A phenylalanine on a helix rich in apolar side chains marks the site considered here, on a putative pterin-4-alpha-carbinolamine dehydratase from an Armatimonadota bacterium. The binder is an 83-residue miniprotein. All structures and binding changes below are computational predictions, not experimental observations.

Target sequence: MMAKLTDAELEAALKDLDGWALEGIAISKVFEFDSYARAALFTQVCAFLAEKYDHHPDLLLTYGNVKVTLYTHSEGGVTLKDTSLAREINLLAETPN

Starting design: MTVKFGDYTIELESEFISEEEITLFITVYNKDGSIFMEMEIPLPIEAAEPQIGGKEMTEGTLDEFHREMAKIAIEFLEAYDKR

A model of the two together, with the target as the first chain:
Amino acid sequence: MMAKLTDAELEAALKDLDGWALEGIAISKVFEFDSYARAALFTQVCAFLAEKYDHHPDLLLTYGNVKVTLYTHSEGGVTLKDTSLAREINLLAETPN
Amino acid sequence: MTVKFGDYTIELESEFISEEEITLFITVYNKDGSIFMEMEIPLPIEAAEPQIGGKEMTEGTLDEFHREMAKIAIEFLEAYDKR
């Protein structure tokens, strides 16, 4: 049972989540790749993470792009499950300092 | 095709579903032989031939496709290991 973040908590979390933004009741980010095959492979890696953390984003694969959308259905909004997974997905897509 | 990267063993195999669709299977094994990651990637044929293969998938371009996909898989494994 994970509680929905307050507006202040969500604002703070998004400052640390490069490229993620509030979209309705969810947060989302578009990851761009230079080929469909790269985007498709990234999508599968995201599915691997989703199974590992037992929390599943919406994944939209289009030509060269993957849009990842996260929210917690039972809470009707963004929880720590969402922001934690968003951080993990960023680490896979980027080289952290 | 089978590729080694550090302690991982990466196995790539493709299955033609139709004249227009191919499915790429990637299995990553740990050093002890257990499965670390399994991926099934359905692709339109055109997407399985990035700029390296040109217009048509053949046995030669399939091998080149697998080599390219292996490089990409290694990139994600490197990123994962840095966590």
């Amino acid at each position: 049972m994970m509680a929905k973040l307050t507006d202040a908590e969500l604002e703070a979390a998004l400052k640390d989540l490069d490229g993620w933004a509030l979209e309705g009741i969810a947060i989302s980010k578009v990851f761009e790749f230079d080929s469909y095959a790269r985007a498709a492979l990234f999508t599968q890696v995201c599915a691997f993470l989703a199974e590992k953390y037992d929390h599943h984003p919406d994944l939209l694969l289009t030509y060269g792009n993957v849009k990842v959308t996260l929210y917690t259905h039972s809470e009707g909004g963004v929880t720590l499950k969402d922001t934690s997974l968003a951080r993990e997905i960023n680490l896979l897509a980027e080289t952290p300092n | 095709m089978t590729v080694k990267f550090g302690d991982y063993t990466i196995e790539l195999e493709s299955e033609f579903i139709s004249e227009e669709e191919i499915t790429l299977f990637i299995t990553v094994y740990n050093k002890d032989g257990s499965i670390f990651m399994e991926m099934e990637i359905p692709l339109p044929i055109e997407a399985a031939e990035p700029q390296i293969g040109g217009k048509e998938m053949t046995e030669g371009t399939l091998d080149e496709f697998h080599r390219e996909m292996a490089k990409i898989a290694i990139e994600f494994l490197e990123a994962y290991d840095k966590r």

In the starting model, the binder's fourth strand lies along the target helix, with F36, M37, M39, I41, L43 and P44 covering target Y36, A37, L41, Q44 and F48. The binder's second helix sets F76 and Y80 against target L41, F42, V45, F48 and L49. Binder E75 and R83 form salt bridges with target R38 and E88, respectively. Each step modifies the best design so far, called the template.

In step 1, P50K+A79K gives a binder predicted to be tighter than the starting design. Binder P50, in the first helix, has no persistent contact, whereas K50 hydrogen bonds to target Y63. In the second helix, the longer K79 keeps the alanine's contact with target L92 and extends to E94. Binder Q51 also gains a hydrogen bond to target S35 and packs against A37. Either lysine could be responsible, and both enter the template.

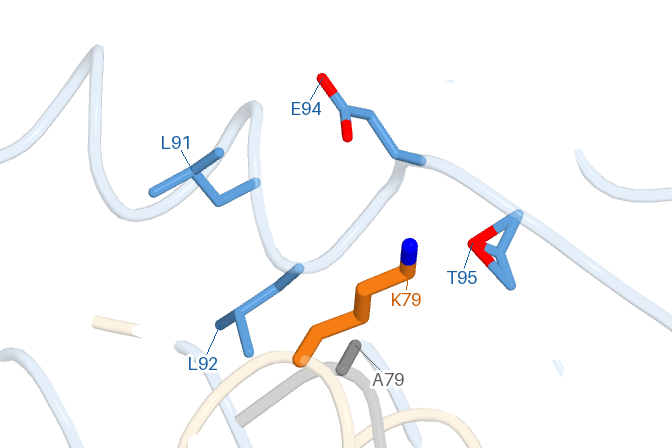
A79K beside target L91, L92, E94 and T95, with the old side chain gray, the new one orange and target residues blue. The close-ups each come from a single predicted structure, whose polar contacts are dashed; the text counts only contacts that most of the models share.

In step 2, Q51Y is predicted to make a far worse binder. The template's glutamine hydrogen bonds to target S35 and rests on A37, but the tyrosine variant cannot be placed reliably on the target. A bulky ring may fit poorly at the start of the target helix, although there are no dependable contacts to confirm this.

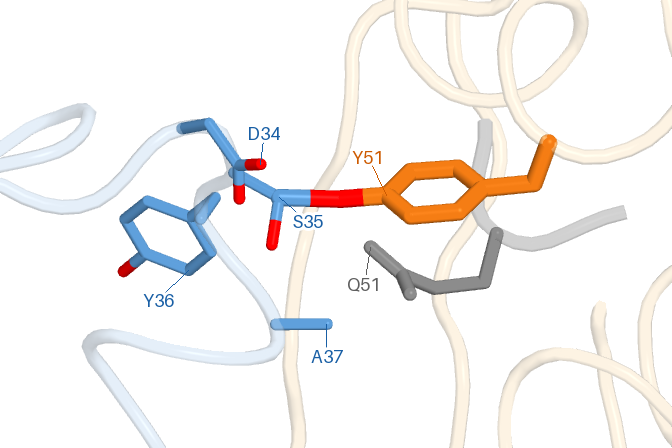
Q51Y with target D34, S35, Y36 and A37.

Introduced into the template in step 3, K79Y+R83V produces a large predicted loss in binding. Binder Y79 hydrogen bonds to target E88 and packs against L91, L92 and T95. Near the binder's C terminus, however, valine gives up the arginine's salt bridge to target E88 and hydrogen bond to Y53. Binder F36 also loses target F48, and binder Y80 its hydrogen bond to K52. The tyrosine's new contacts appear not to offset these losses, though neither substitution is tested alone.

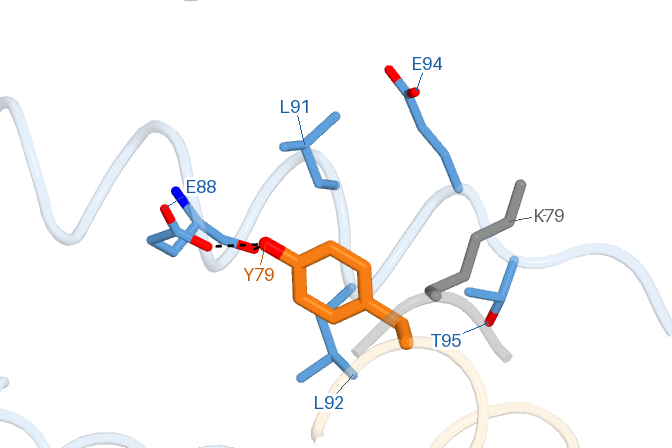
K79Y with target E88, L91, L92, E94 and T95.

With I41V+Q51E in place in step 4, the target is predicted to be engaged about as well as by the template. The shorter valine on the binder's fourth strand keeps target A40 but loses target L41. Glutamate, close to glutamine in shape and also a hydrogen bond acceptor, preserves the contacts with target S35 and A37. The template is retained.

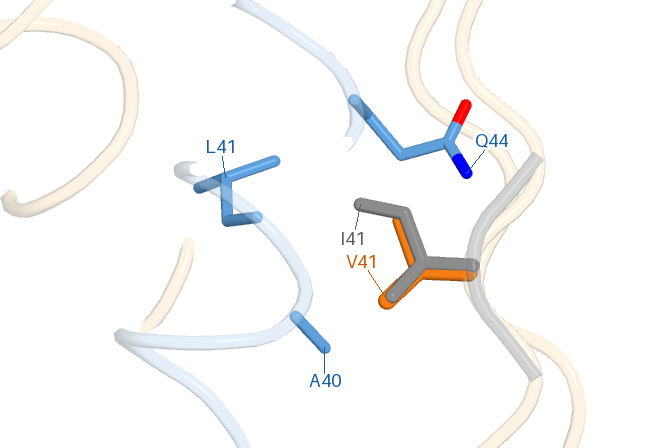
I41V with target A40, L41 and Q44.

In step 5, Q51E+Y80F leaves predicted binding on par with the template. Binder E51 again holds target S35 and A37. Binder F80 still packs against target F48, L49 and K52 but has no hydroxyl to bond with the lysine, and binder R83 loses its hydrogen bond to target Y53. Neither bond appears essential here.

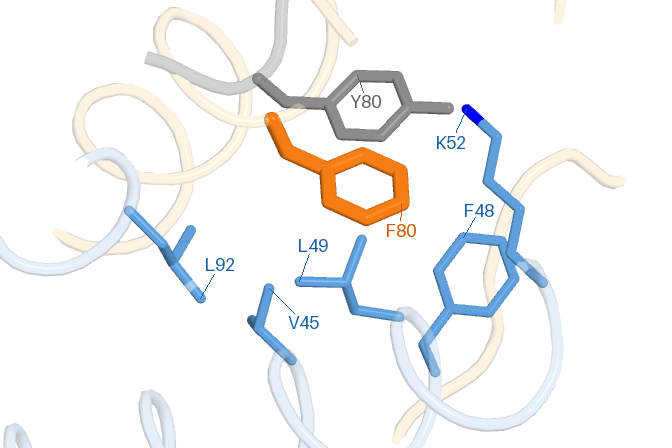
Y80F with target V45, F48, L49, K52 and L92.

In step 6, Y80F alone is a neutral change by prediction. The ring loses target K52 and lies against V45, F48 and L49. This single substitution suggests that the hydroxyl adds little, as might be expected of a polar bond that competes with water. The template keeps Y80.

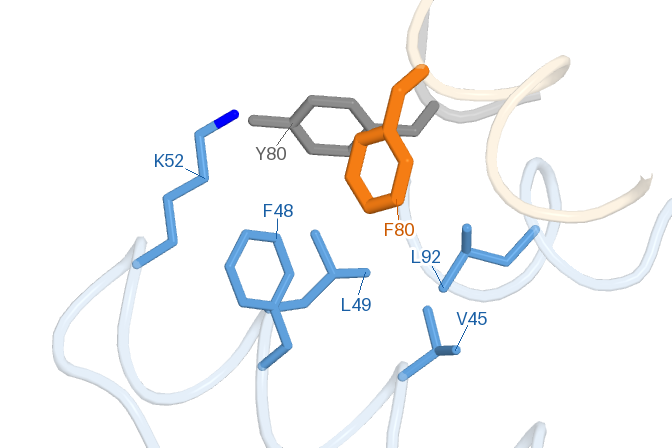
Y80F on its own, with target V45, F48, L49, K52 and L92.

Introduced in step 7, Q51M+F76K causes a large loss in predicted binding, and the model finds no trustworthy arrangement of the complex. In the template, binder F76 sits among target L41, F42, V45 and L92, where a lysine would bring a charge into apolar surroundings. Methionine also lacks the oxygen with which binder Q51 can bond to target S35. Either change could account for the result.

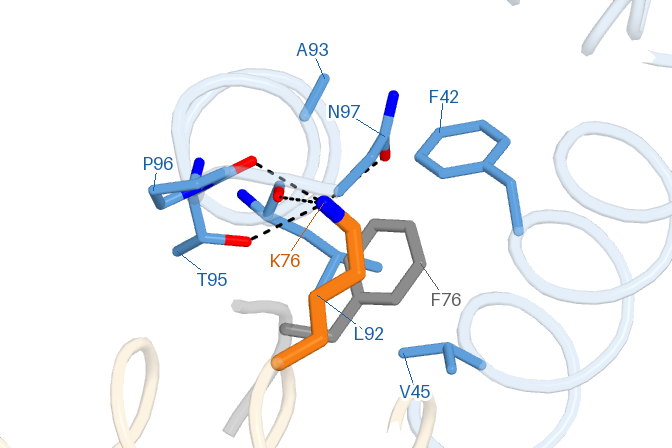
F76K with target F42, V45, L92, T95 and P96.

With E40D+Y80S in place in step 8, the modelled target is engaged worse than by the template. Binder residue 40, on the fourth strand, only grazes target Q44 as either acid. Serine withdraws the ring of binder Y80 from target F48 and L49, making only marginal contact with K52 and L92, and binder R83 loses both E88 and Y53. Since phenylalanine is tolerated at position 80, the missing ring is a plausible cause, though it is not isolated.

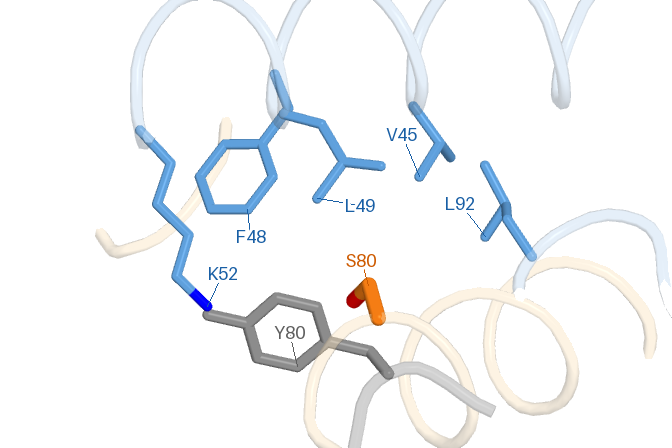
Y80S with target V45, F48, L49, K52 and L92.

In step 9, F36H+I41L is expected to bind about as tightly as the template. The binder's histidine makes only a glancing contact with target F48, while its leucine keeps target A40 and L41 and adds Q44. Binder F76 gains target R38, and binder Y80 stops packing against K52. Binder R83 reaches target L49 but also nears the like charge of K52. These gains and losses may cancel.

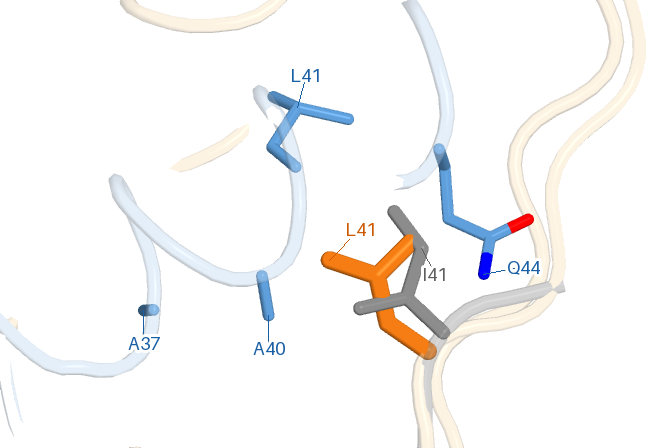
I41L with target A37, A40, L41 and Q44.

In step 10, F36L+E40T is predicted to be neutral. Leucine takes over the packing of binder F36 against target F48, and threonine remains as peripheral to target Q44 as the glutamate. Binder position 36 therefore seems not to require an aromatic ring. The template is unchanged.

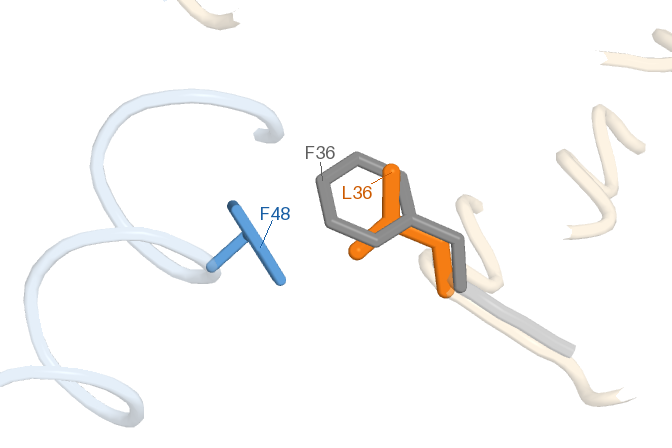
F36L with target F48.

Introduced in step 11, F36W+K79R produces a predicted loss in binding. Binder W36 packs against target F48 as the phenylalanine does. Binder R79 keeps target L92 and E94, adds hydrogen bonds to their backbone and reaches P96, while binder Y80 stops packing against target K52. The contacts, richer on balance, do not explain the decline.

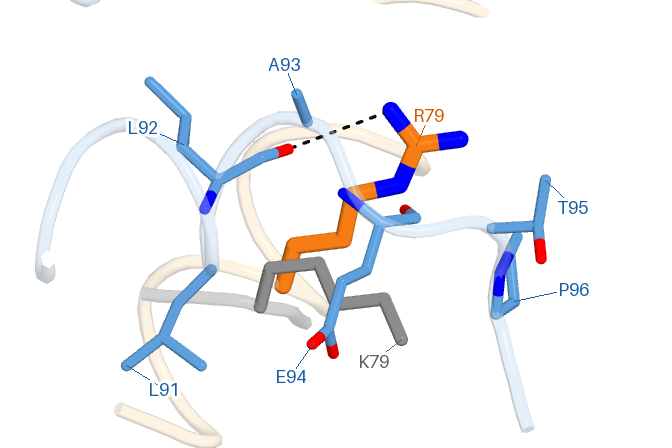
K79R with target L92, E94, T95 and P96.

With K50Y+Q51E in place in step 12, the target is predicted to be engaged better than by the template. Binder residue 50 trades its hydrogen bond to target Y63 for one to the backbone of D34, and its ring packs against S35. Binder E51 retains target S35 and A37, so both residues now meet the segment leading into the target helix. Q51E appears in the neutral pairs of steps 4 and 5, which points toward the tyrosine without isolating it. Both substitutions are carried forward.

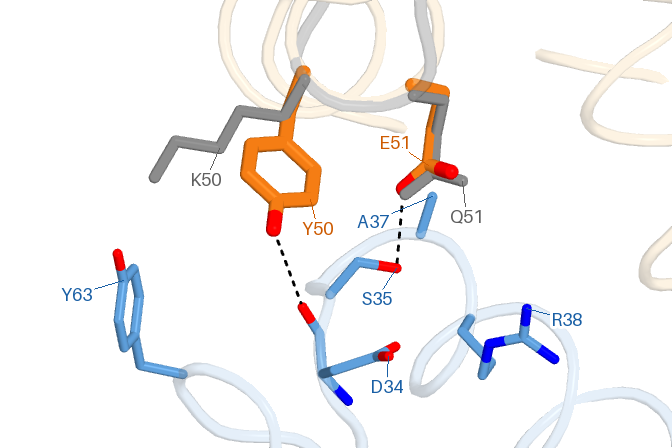
K50Y+Q51E with target D34, S35, A37, R38 and Y63.

In step 13, M37K+K79A gives a binder modelled as far looser than the template. In this template, binder K79 hydrogen bonds to the backbone of target L92 and E94 and packs against both and P96, whereas alanine keeps only the packing on L92. Binder K37 still lies against target F48 but brings a charge to that apolar surface. Binder I41 loses target A40 and binder Y80 its bond to K52, while binder F76 gains R38. Both substitutions are plausible contributors.

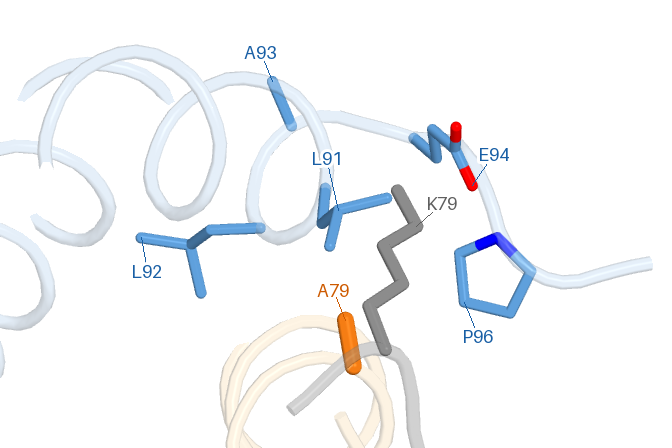
K79A with target L91, L92, E94 and P96.

In step 14, F36W+F76L is predicted to make a worse binder. Binder W36 still meets target F48, and binder L76 touches the same L41, F42, V45 and L92 as the phenylalanine, though it may fill the space less completely. Binder R83 loses its hydrogen bond to target Y53 and its packing against E88. F36W also occurs in the decline of step 11, so the tryptophan is suspect, but it is never tested alone.

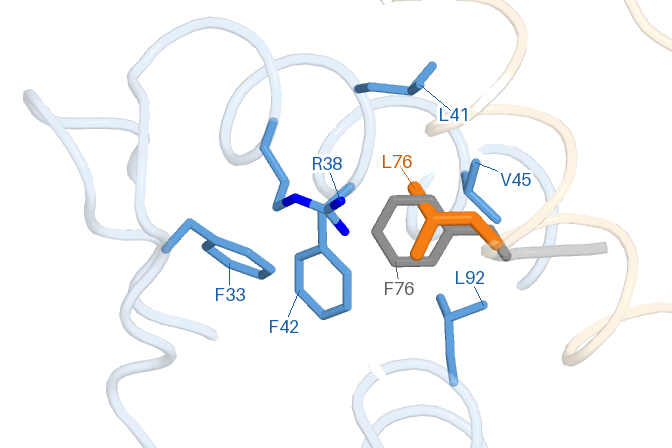
F76L with target F33, R38, L41, F42, V45 and L92.

Introduced in step 15, E40Q+A73G produces a large drop in computed binding. Both positions are marginal before and after: binder residue 40 brushes target Q44, and residue 73 brushes target L41, with glycine also near V45. Elsewhere, binder M39 loses target L41 and binder I41 loses A40, while binder Y8 gains target F48 and binder F36 gains target E51 and K52. Glycine may destabilize the binder's second helix and shift the neighboring strand, but this is an inference.

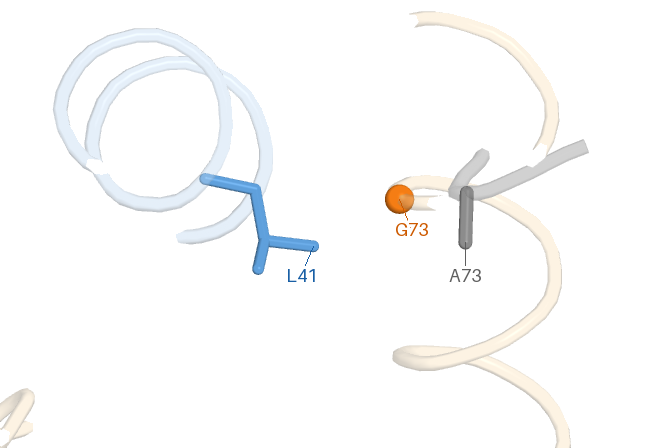
A73G with target L41.

With D81L in place in step 16, the model has the target engaged better than by the template. Neither aspartate nor leucine at this position in the binder's second helix makes a lasting target contact. Binder M39, F76 and Y80 gain target F48, R38 and V45, respectively, while binder F36 loses F48, I41 loses A40 and Y80 loses its bond to K52. The effect seems indirect, perhaps because leucine favors a helix more than aspartate does. D81L joins the template.

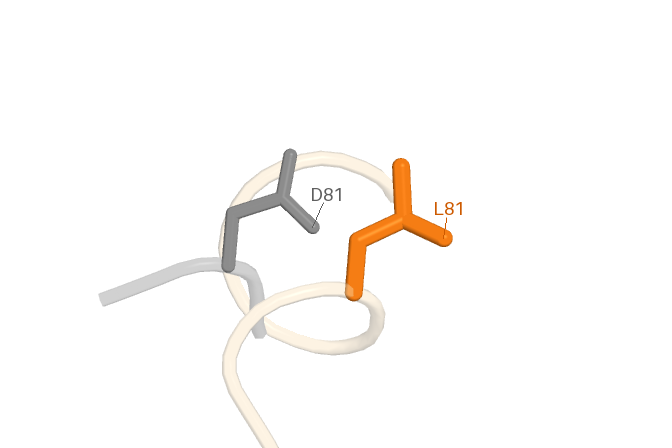
D81L, with no target residue close enough to be drawn.

In step 17, I26N+E40I is predicted to bind more loosely than the template. Binder I26, on the third strand, packs against target L41, which the polar asparagine scarcely reaches. Binder I40 gains a backbone hydrogen bond to target Q44, and binder K79 bonds to and packs against T95. Poorer apolar cover of target L41 may outweigh these additions, and the template is retained.

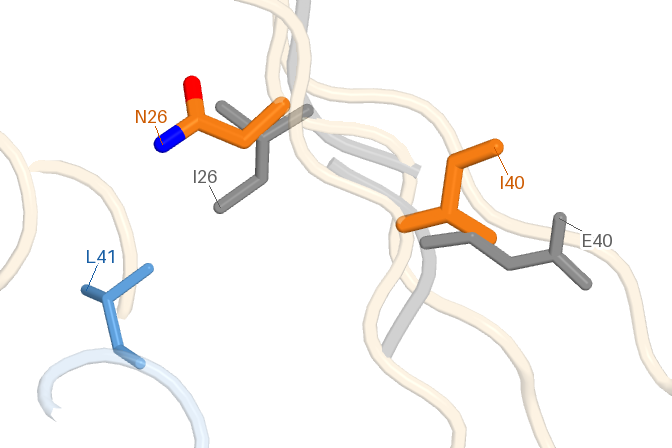
I26N+E40I with target L41.

The best design overall comes from step 16 and carries P50Y+Q51E+A79K+D81L relative to the start. It is predicted to bind far better than the starting design, with a confidently modelled interface.

Final design: MTVKFGDYTIELESEFISEEEITLFITVYNKDGSIFMEMEIPLPIEAAEYEIGGKEMTEGTLDEFHREMAKIAIEFLEKYLKR

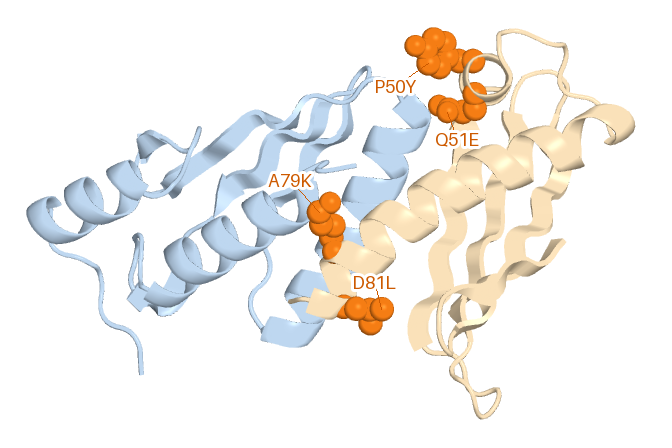
The final complex, with the target pale blue, the binder pale orange and side chains that differ from the start as orange spheres.

For this target, the predictions favor continuous apolar cover of the helix running from Y36 through L41 and V45 to F48 and L49. The binder supplies it with I26, M37, M39, I41, L43 and I72, a phenylalanine at position 76, and a ring at position 80, where tyrosine and phenylalanine serve about equally. Binder positions 36 and 41 accept some variation, including leucine at either.

At the edges, the favored design uses polar contacts. Binder Y50 and a glutamine-sized hydrogen bond acceptor at position 51 meet target D34 and S35, binder K79 reaches the backbone of target E94, and binder E75 and R83 pair with target R38 and E88. Away from the target, leucine is preferred to aspartate at binder position 81.

The predictions argue against tyrosine at binder position 51. On the less direct evidence of paired substitutions, they also disfavor lysine at 37 or 76, small or polar replacements at 26 and 80, tryptophan at 36, glycine at 73, and the removal of K79 or R83. Added hydrogen bonds do not by themselves signal a predicted gain.